User: The target is a phage head-tail adaptor protein from Bacillus. The site spans several strands, their neighbouring loops and a helical patch, and the binder is a 76-residue helical minibinder.

Target sequence: MPSKRPDISGLNKRITFLKQTQGKDSYGAPTMVYKEVTSCWASVESQQLKEFITTYGTELQNIITFLIRSKQRVPITDDMMISFQGQKYKIVEIQPDLKSSMYDLIVAKAVS

Starting binder: SSAEFFALALRALVYALARELERAIEAGRGRRSPLERMRLRSTAVQLKVFAEHLADPRVRRAILRELRRLEREIDQ

Predicted starting complex, target first:
């Protein structure tokens, strides 16, 4: 018996997209700054391997994935960063859902 | 050594999680919502990243092939 679709509240974490843009420091010299582009609800997915990585795997990539709605206020591009819970993540890949076009999967890596 | 322990433990855990992924794919076959499908894909993608760190190249290639097969089944 098929179950009913879960509540759309499955996207229950807030994330913010940042884009590096050219700005100026207090002396007028060119510098790169992060500016907020948009925020959205996401499902934040990580595997139970995090404890393992912390203990043993300094060489494992620290990957996390974010699921977001495909429809966004502005296009999300892979040159953006994600800010979530005080941590920045570099976007590695954006995988749209080719079947429904409702969700995008963002593969991201924590920056040091 | 701790490197040998890490290699064996990672292999065991990746295999166990891949088996759980396979069971989840079978359980929802034909009736997955788009969100459920993308959650399974997220799991598969993360497992592939971890599988790249398996020390034995024959084991690494075999499980990456299996994970790519599971990804195709998610999208069916």
């Amino acid at each position: 018996m098929p179950s009913k679709r879960p509540d759309i509240s499955g996207l229950n974490k807030r994330i913010t997209f940042l884009k590096q843009t050219q700005g100026k420091d207090s002396y007028g010299a060119p510098t790169m700054v992060y500016k907020e582009v948009t925020s959205c609800w996401a499902s934040v997915e990580s595997q139970q391997l995090k404890e393992f990585i912390t203990t043993y795997g300094t060489e494992l990539q620290n990957i996390i994935t974010f699921l977001i709605r495909s429809k966004q206020r502005v296009p999300i591009t892979d040159d953006m960063m994600i800010s979530f819970q005080g941590q920045k993540y570099k976007i590695v890949e954006i995988q749209p859902d080719l079947k429904s076009s409702m969700y995008d999967l963002i593969v991201a890596k924590a920056v040091s | 050594s701790s490197a040998e322990f890490f290699a064996l433990a990672l292999r065991a855990l990746v295999y166990a999680l891949a088996r759980e992924l396979e069971r989840a794919i079978e359980a929802g076959r034909g009736r997955r919502s788009p969100l459920e499908r993308m959650r399974l894909r997220s799991t598969a993608v993360q497992l592939k990243v971890f599988a790249e760190h398996l020390a034995d190249p024959r084991v690494r290639r075999a499980i990456l092939r299996e994970l790519r097969r599971l990804e195709r089944e998610i999208d069916q």

How do they meet?

Expert: Binder helix 2 lies across the target's strands, near Thr65, Leu67 and Leu105, while helix 1 covers the target's Leu49, Phe52 and Tyr56. All structures and binding effects here are computed, not measured. Each step makes swaps in the best binder so far, the template, and is compared with it.

User: Does Val45→Ala compromise recognition of the target?

Expert: Yes, predicted recognition is worse. Valine rests against target Val107, whereas alanine only grazes it, Gln95 and Leu105. A methyl group is probably too small to cover this largely nonpolar spot.

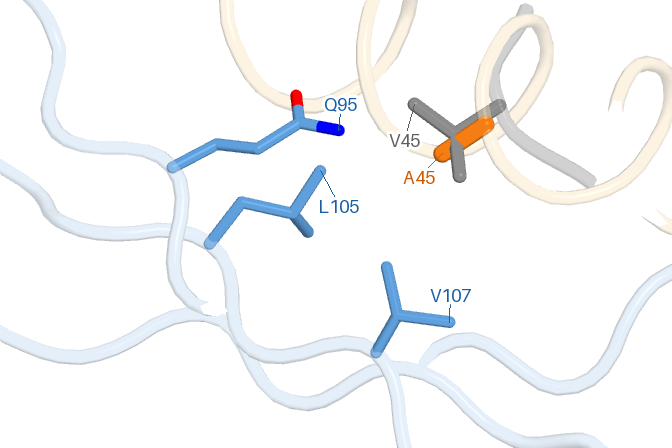
Val45→Ala, with the old side chain gray, the new one orange, and target Gln95, Leu105 and Val107 blue. Throughout, dashed lines are the polar contacts of just the one model drawn; some don't hold up in repeat predictions, and the text doesn't count them.

User: Is the Pro34→Ile/Arg41→Lys variant worth pursuing for binding?

Expert: No, it is predicted to bind far worse. In the template, proline meets target Ser100, Met102 and Tyr103, and arginine meets target Leu105. The variant has no reliable placement, so neither swap can be singled out.

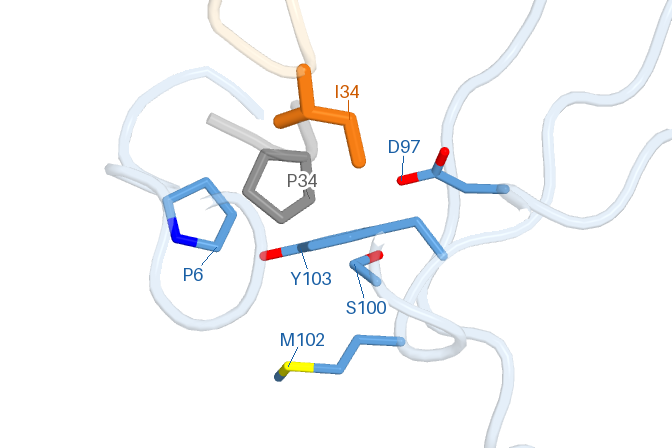
Pro34→Ile beside target Ser100, Met102 and Tyr103.

User: Tell me what Met38→Gln does to affinity for the target.

Expert: It sharply lowers predicted affinity. Methionine nestles among target Leu67, Asp97 and Leu105, and with glutamine the binding arrangement becomes uncertain. The side chains are similar in size, which suggests that the leucines need a hydrophobic partner.

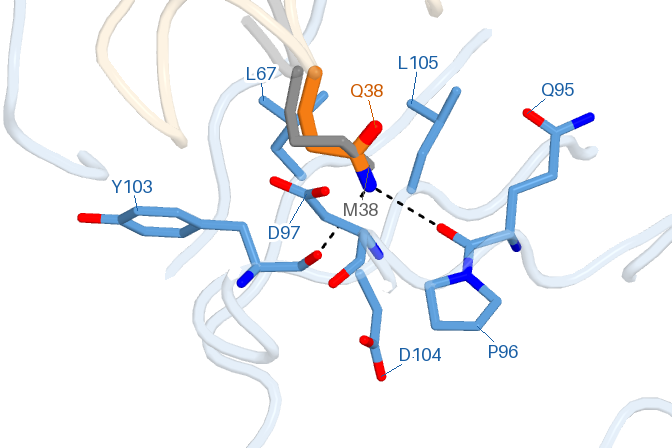
Met38→Gln among target Leu67, Asp97 and Leu105.

User: Does Gln46→Asp compromise recognition?

Expert: Yes, severely, in the prediction. Glutamine hydrogen-bonds to target Thr65 and the backbone of Glu45 and Gln47. Aspartate yields no trustworthy complex, perhaps because it brings a negative charge close to target Glu45.

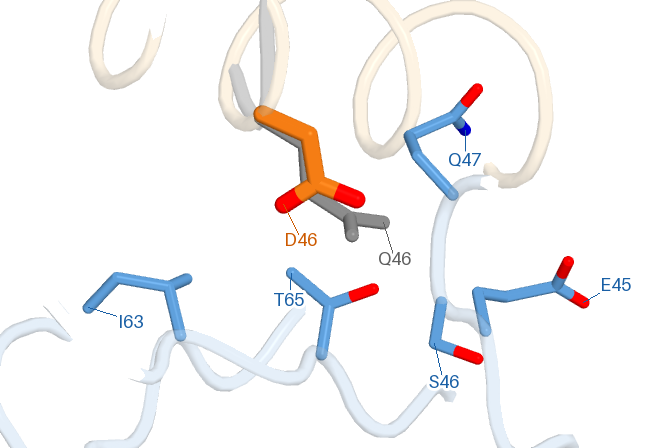
Gln46→Asp, overlaid on the template's pose, near target Glu45, Gln47 and Thr65.

User: Is Arg37→Glu/His53→Arg worth pursuing?

Expert: No, expected binding is far weaker. The template's Arg37 forms a salt bridge with target Asp97, and its His53 leans on target Leu60. The variant cannot be placed with confidence. Repulsion from that aspartate is plausible, but either swap could be responsible.

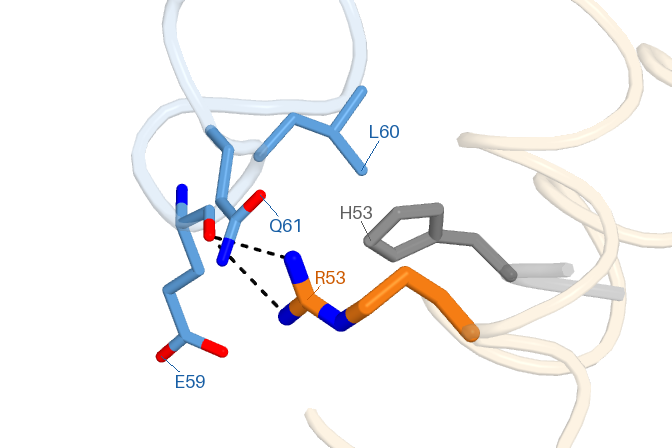
His53→Arg near target Glu59, Leu60 and Gln61.

User: Tell me what Ser33→Gln/Met38→Lys does to affinity.

Expert: It greatly lowers computed affinity, and no dependable pose emerges. Binder Ser33, in a loop, has no lasting target contact. The likelier cause is a charge replacing methionine between target Leu67 and Leu105.

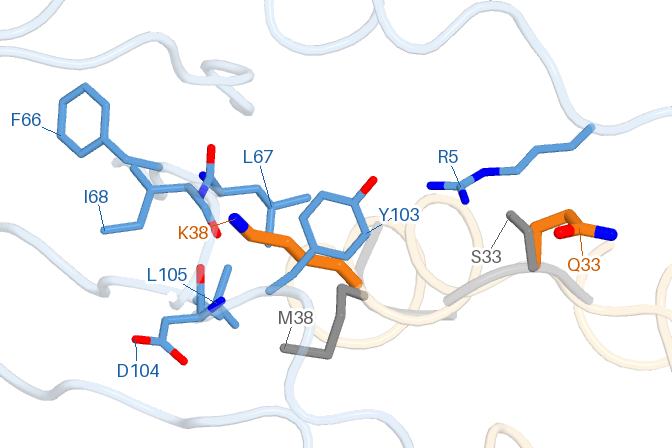
Ser33→Gln/Met38→Lys, overlaid on the template's pose, near target Leu67, Tyr103 and Leu105.

User: Does Ala9→Gln/Arg39→Lys compromise recognition?

Expert: No, predicted recognition improves, and this becomes the template. Binder position 9 touches target Phe52 before and after. Lysine gives up arginine's hydrogen bonds to target Gly10 and Ser43 and, in this structure, its salt bridge with Glu45, lying against Glu45 and Leu67 instead. These contacts don't clearly explain the gain.

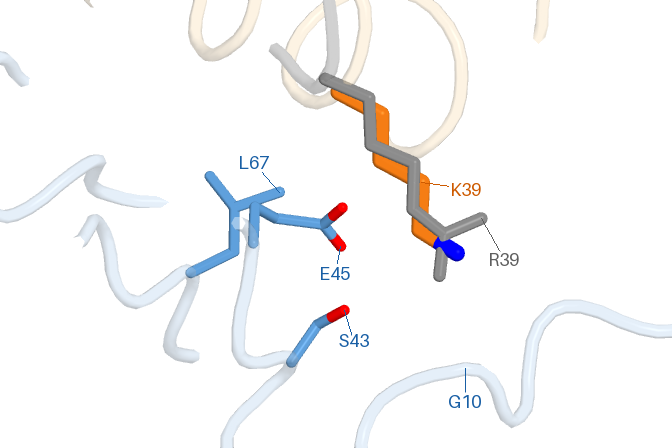
Arg39→Lys with target Gly10, Ser43, Glu45 and Leu67.

User: Is Pro34→Ala/Val49→Ile worth pursuing?

Expert: Not for binding, which is predicted to be about the same, so the template stays. Alanine keeps target Tyr103 but loses Ser100 and Met102. Isoleucine sits more firmly on target Ile63, and binder Phe6 picks up target Thr58. Gains and losses may cancel.

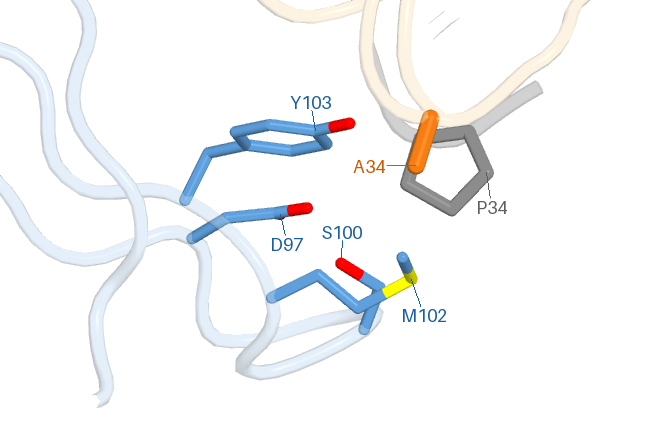
Pro34→Ala beside target Ser100, Met102 and Tyr103.

User: Tell me what Arg37→His/Met38→Ser/Phe50→Gln does to affinity.

Expert: Modelled affinity falls steeply, leaving the pose unresolved. In the template, these residues supply the salt bridge to target Asp97, cover for target Leu67 and Leu105, and an aromatic ring against target Gln47 and Leu49. Losing any of these could contribute.

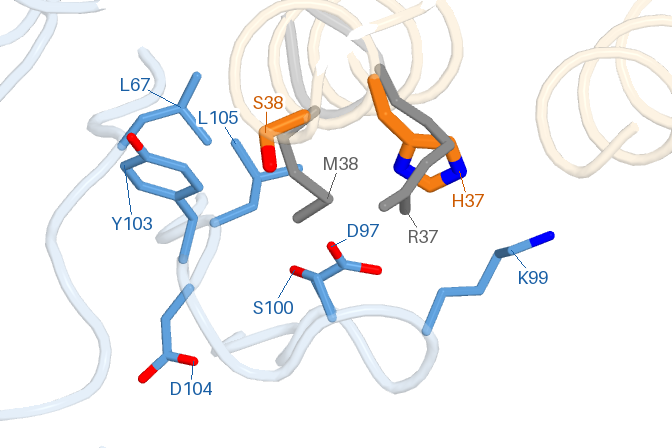
Arg37→His/Met38→Ser, overlaid on the template's pose, near target Leu67, Asp97 and Leu105.

User: Does Leu13→Gln compromise recognition?

Expert: No, computed recognition improves, and the swap joins the template. Leucine, on helix 1, touches target Leu49 and Phe52. Glutamine keeps the Leu49 contact, reaches target Lys50 and hydrogen-bonds to its backbone. Neighbours adjust too, with binder Phe5 replacing Leu10 against target Phe52. The amide probably helps by pairing with exposed loop backbone, which leucine's side chain cannot do.

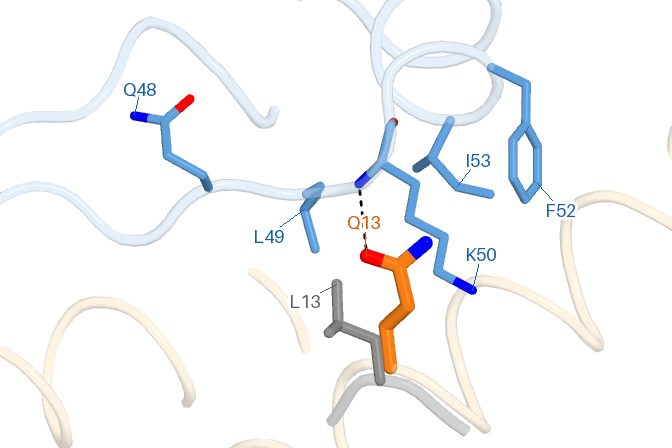
Leu13→Gln with target Leu49, Lys50 and Phe52.

User: Is Gln13→Ile/Gln46→Ile worth pursuing?

Expert: No, it is expected to bind far worse. Both isoleucines still touch the target, but position 13 loses its hydrogen bond to the target backbone at Lys50, and position 46 loses those at Glu45 and Gln47. This step alone cannot say which loss matters.

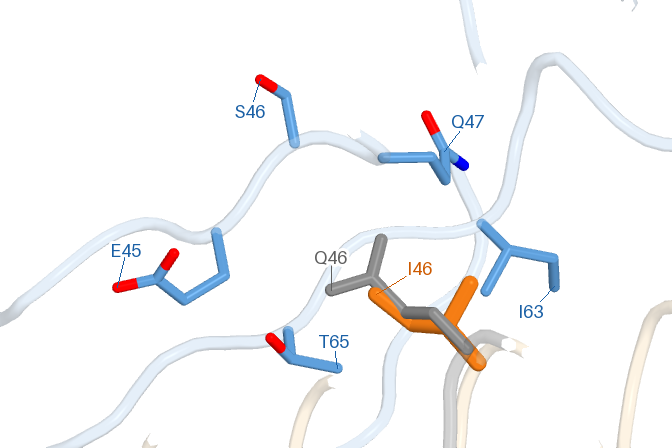
Gln46→Ile near target Glu45, Gln47 and Thr65.

User: Tell me what Leu17→Lys/Gln46→Ile/Phe50→Trp does to affinity.

Expert: It raises predicted affinity, and all three swaps enter the template. Where leucine hardly reaches the target, lysine hydrogen-bonds to the backbone of target Gln48. Tryptophan keeps phenylalanine's contacts, adds target Gln48 and bonds to the backbone of target Leu60. Isoleucine lies against target Ser46, Gln47 and Thr65 without glutamine's hydrogen bonds. Either the new bonds compensate, or the previous step's drop comes mostly from losing binder Gln13.

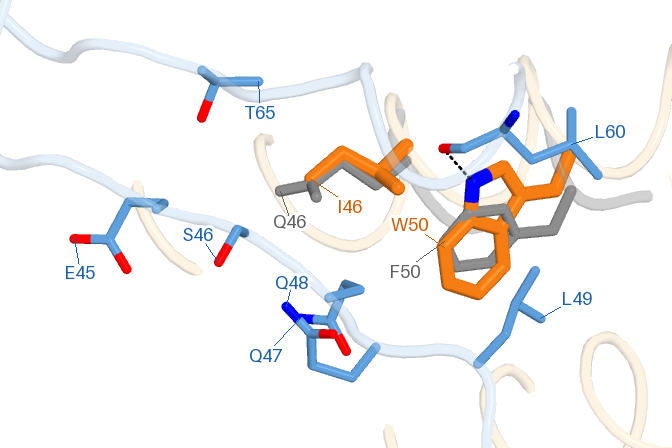
Gln46→Ile/Phe50→Trp with target Gln47, Gln48, Leu60 and Thr65.

User: Does Ala3→Asp/Phe5→Leu/Met38→Glu compromise recognition?

Expert: Yes, predicted recognition suffers badly, with no convincing placement. The template's Ala3 only brushes target Tyr56, and its Phe5 meets target Phe52. A carboxylate replacing methionine beside the target's leucines and Asp97 is the main suspect, though it is not tested alone.

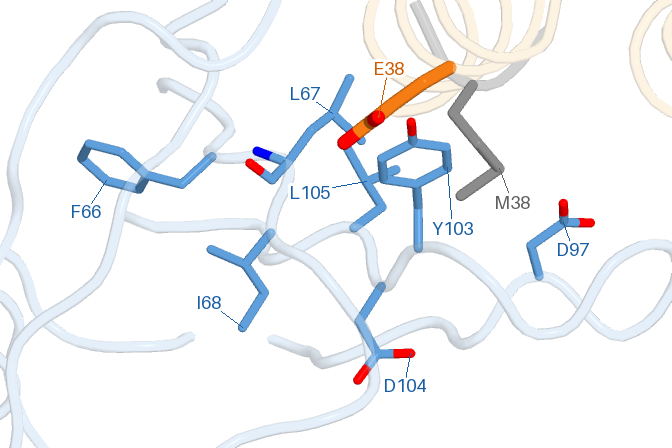
Met38→Glu, overlaid on the template's pose, near target Leu67, Asp97 and Leu105.

User: Is Ser2→Ile/Met38→Ser/Arg41→Leu worth pursuing?

Expert: No, modelled binding is far worse. Binder position 2 still touches target Tyr56, but serine at 38 retains only target Leu67, and leucine at 41 scarcely reaches target Leu105. Binder Val45 also loses target Val107. Thinner coverage of the strands probably accounts for the drop.

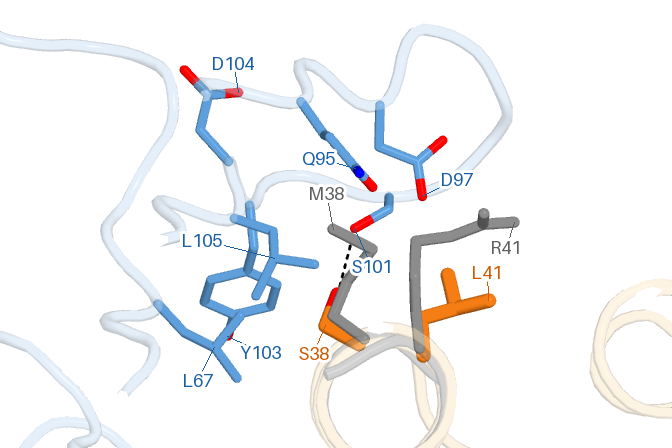
Met38→Ser/Arg41→Leu with target Leu67, Asp97 and Leu105.

User: Tell me what Phe6→Asn/Gln13→Arg does to affinity.

Expert: It lowers expected affinity a great deal. Phenylalanine spans target Phe52, Tyr56, Gly57 and Leu60, whereas asparagine contacts and hydrogen-bonds to Thr55 alone. Arginine trades the backbone bond at target Lys50 for a salt bridge with Glu51, and binder Lys17 and Thr43 lose their hydrogen bonds. The new polar contacts apparently cannot replace what is lost.

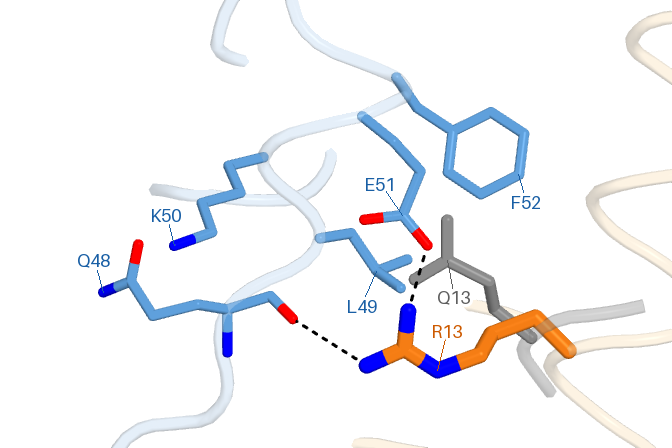
Gln13→Arg near target Leu49, Lys50 and Glu51.

User: Does Ser2→Asn/Tyr15→Glu/Trp50→Phe compromise recognition?

Expert: No, predicted recognition is essentially unaffected, and the template is kept. Binder position 2 lets go of target Tyr56, and position 15 has no stable contact either way. Phenylalanine retains target Gln47, Leu49 and Leu60, but loses Gln48 and the backbone bond. This suggests that an aromatic ring at 50 can suffice without that bond.

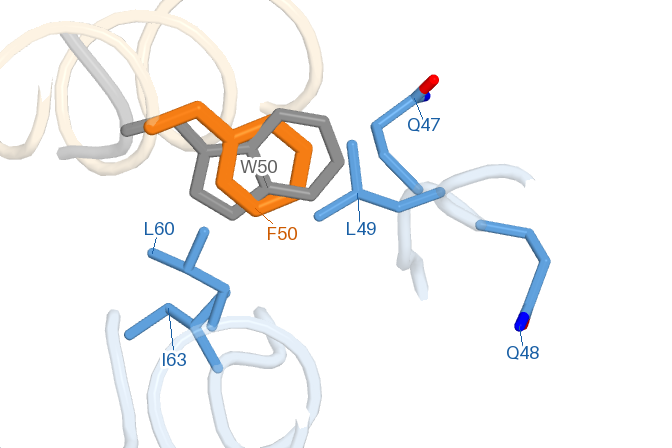
Trp50→Phe with target Gln47, Gln48, Leu49 and Leu60.

User: Is Ser42→Asn/His53→Val worth pursuing?

Expert: No, computed binding is much weaker. Local contacts don't explain it, since asparagine still hydrogen-bonds to target Thr65 and valine still meets target Leu60. However, binder Gln13 and Lys17 lose their bonds to the target backbone, so these helix 2 swaps may shift how helix 1 sits.

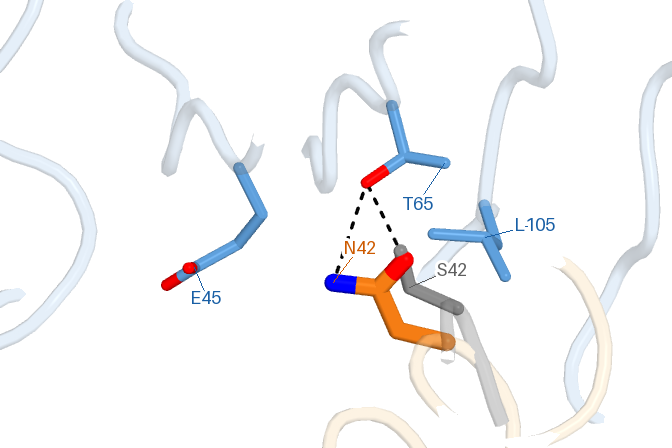
Ser42→Asn beside target Glu45, Thr65 and Leu105.

User: Tell me what Leu35→Glu/Lys39→Arg does to affinity.

Expert: It sharply lowers predicted affinity. Leucine touches target Gly10, Leu11 and Tyr103, while glutamate loses Leu11 and bonds to Gly10's backbone. Arginine keeps the salt bridge that lysine makes with target Glu45 in this template, and gains a bond to Ser43 but loses Leu67. Since the starting binder accommodates arginine here, the new charge at 35 seems the likelier cause, though both may contribute.

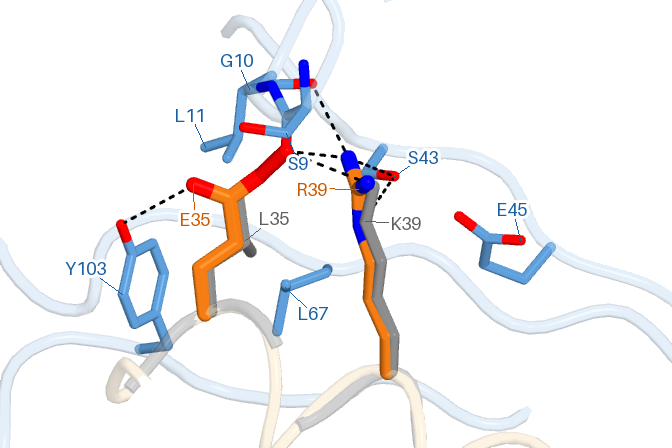
Leu35→Glu/Lys39→Arg with target Gly10, Leu11, Glu45 and Tyr103.

User: Does Ala3→Gly compromise recognition?

Expert: No, modelled recognition is about the same, so the template stands. Alanine only skims target Tyr56 and glycine makes no persistent contact, so there is probably little to lose.

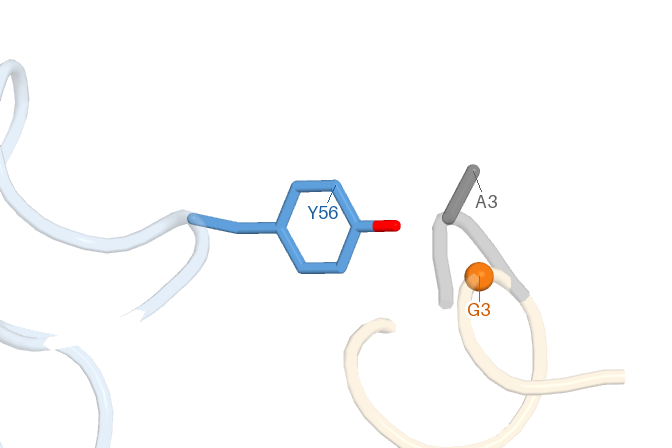
Ala3→Gly near target Tyr56.

User: Which design is best overall?

Expert: The template carrying Ala9→Gln/Leu13→Gln/Leu17→Lys/Arg39→Lys/Gln46→Ile/Phe50→Trp. It is predicted to bind far better than the starting binder, with a confidently modelled interface.

Final binder: SSAEFFALQLRAQVYAKARELERAIEAGRGRRSPLERMKLRSTAVILKVWAEHLADPRVRRAILRELRRLEREIDQ

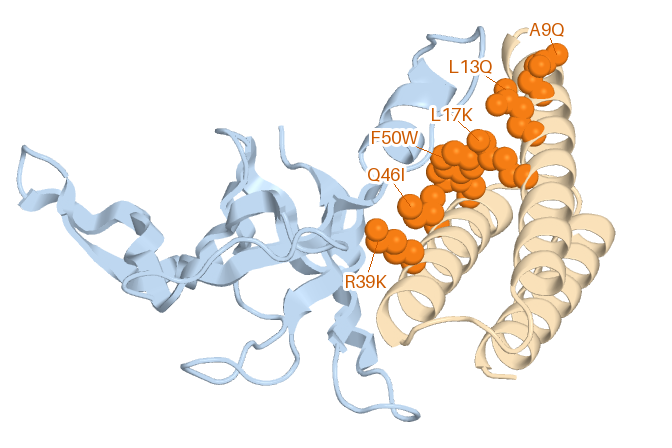
The whole final complex, with the target pale blue, the binder pale orange and side chains that differ from the start as orange spheres.

User: What does this target want from a binder?

Expert: The predictions favor hydrophobic cover for its strands and hydrogen bonds to its loop backbone. Single swaps give the clearest evidence: binder Met38 against target Leu67 and Leu105, binder Val45 against target Val107, and binder Gln13 bonding to the backbone of target Lys50.

Combined swaps suggest, less firmly, that the binder should keep aromatic rings at 6 and 50, nonpolar Leu35, small Ser42, and Lys17 reaching the target loop. They also point to positive charges at 37 and 39, facing target Asp97 and Glu45. Binder position 46 can hold glutamine or, alongside Lys17 and Trp50, isoleucine.

The predictions disfavor polar or charged replacements at 38, alanine at 45 and aspartate at 46. An added hydrogen bond or salt bridge is not expected to help when it comes at the cost of hydrophobic cover or the backbone bond from binder Gln13.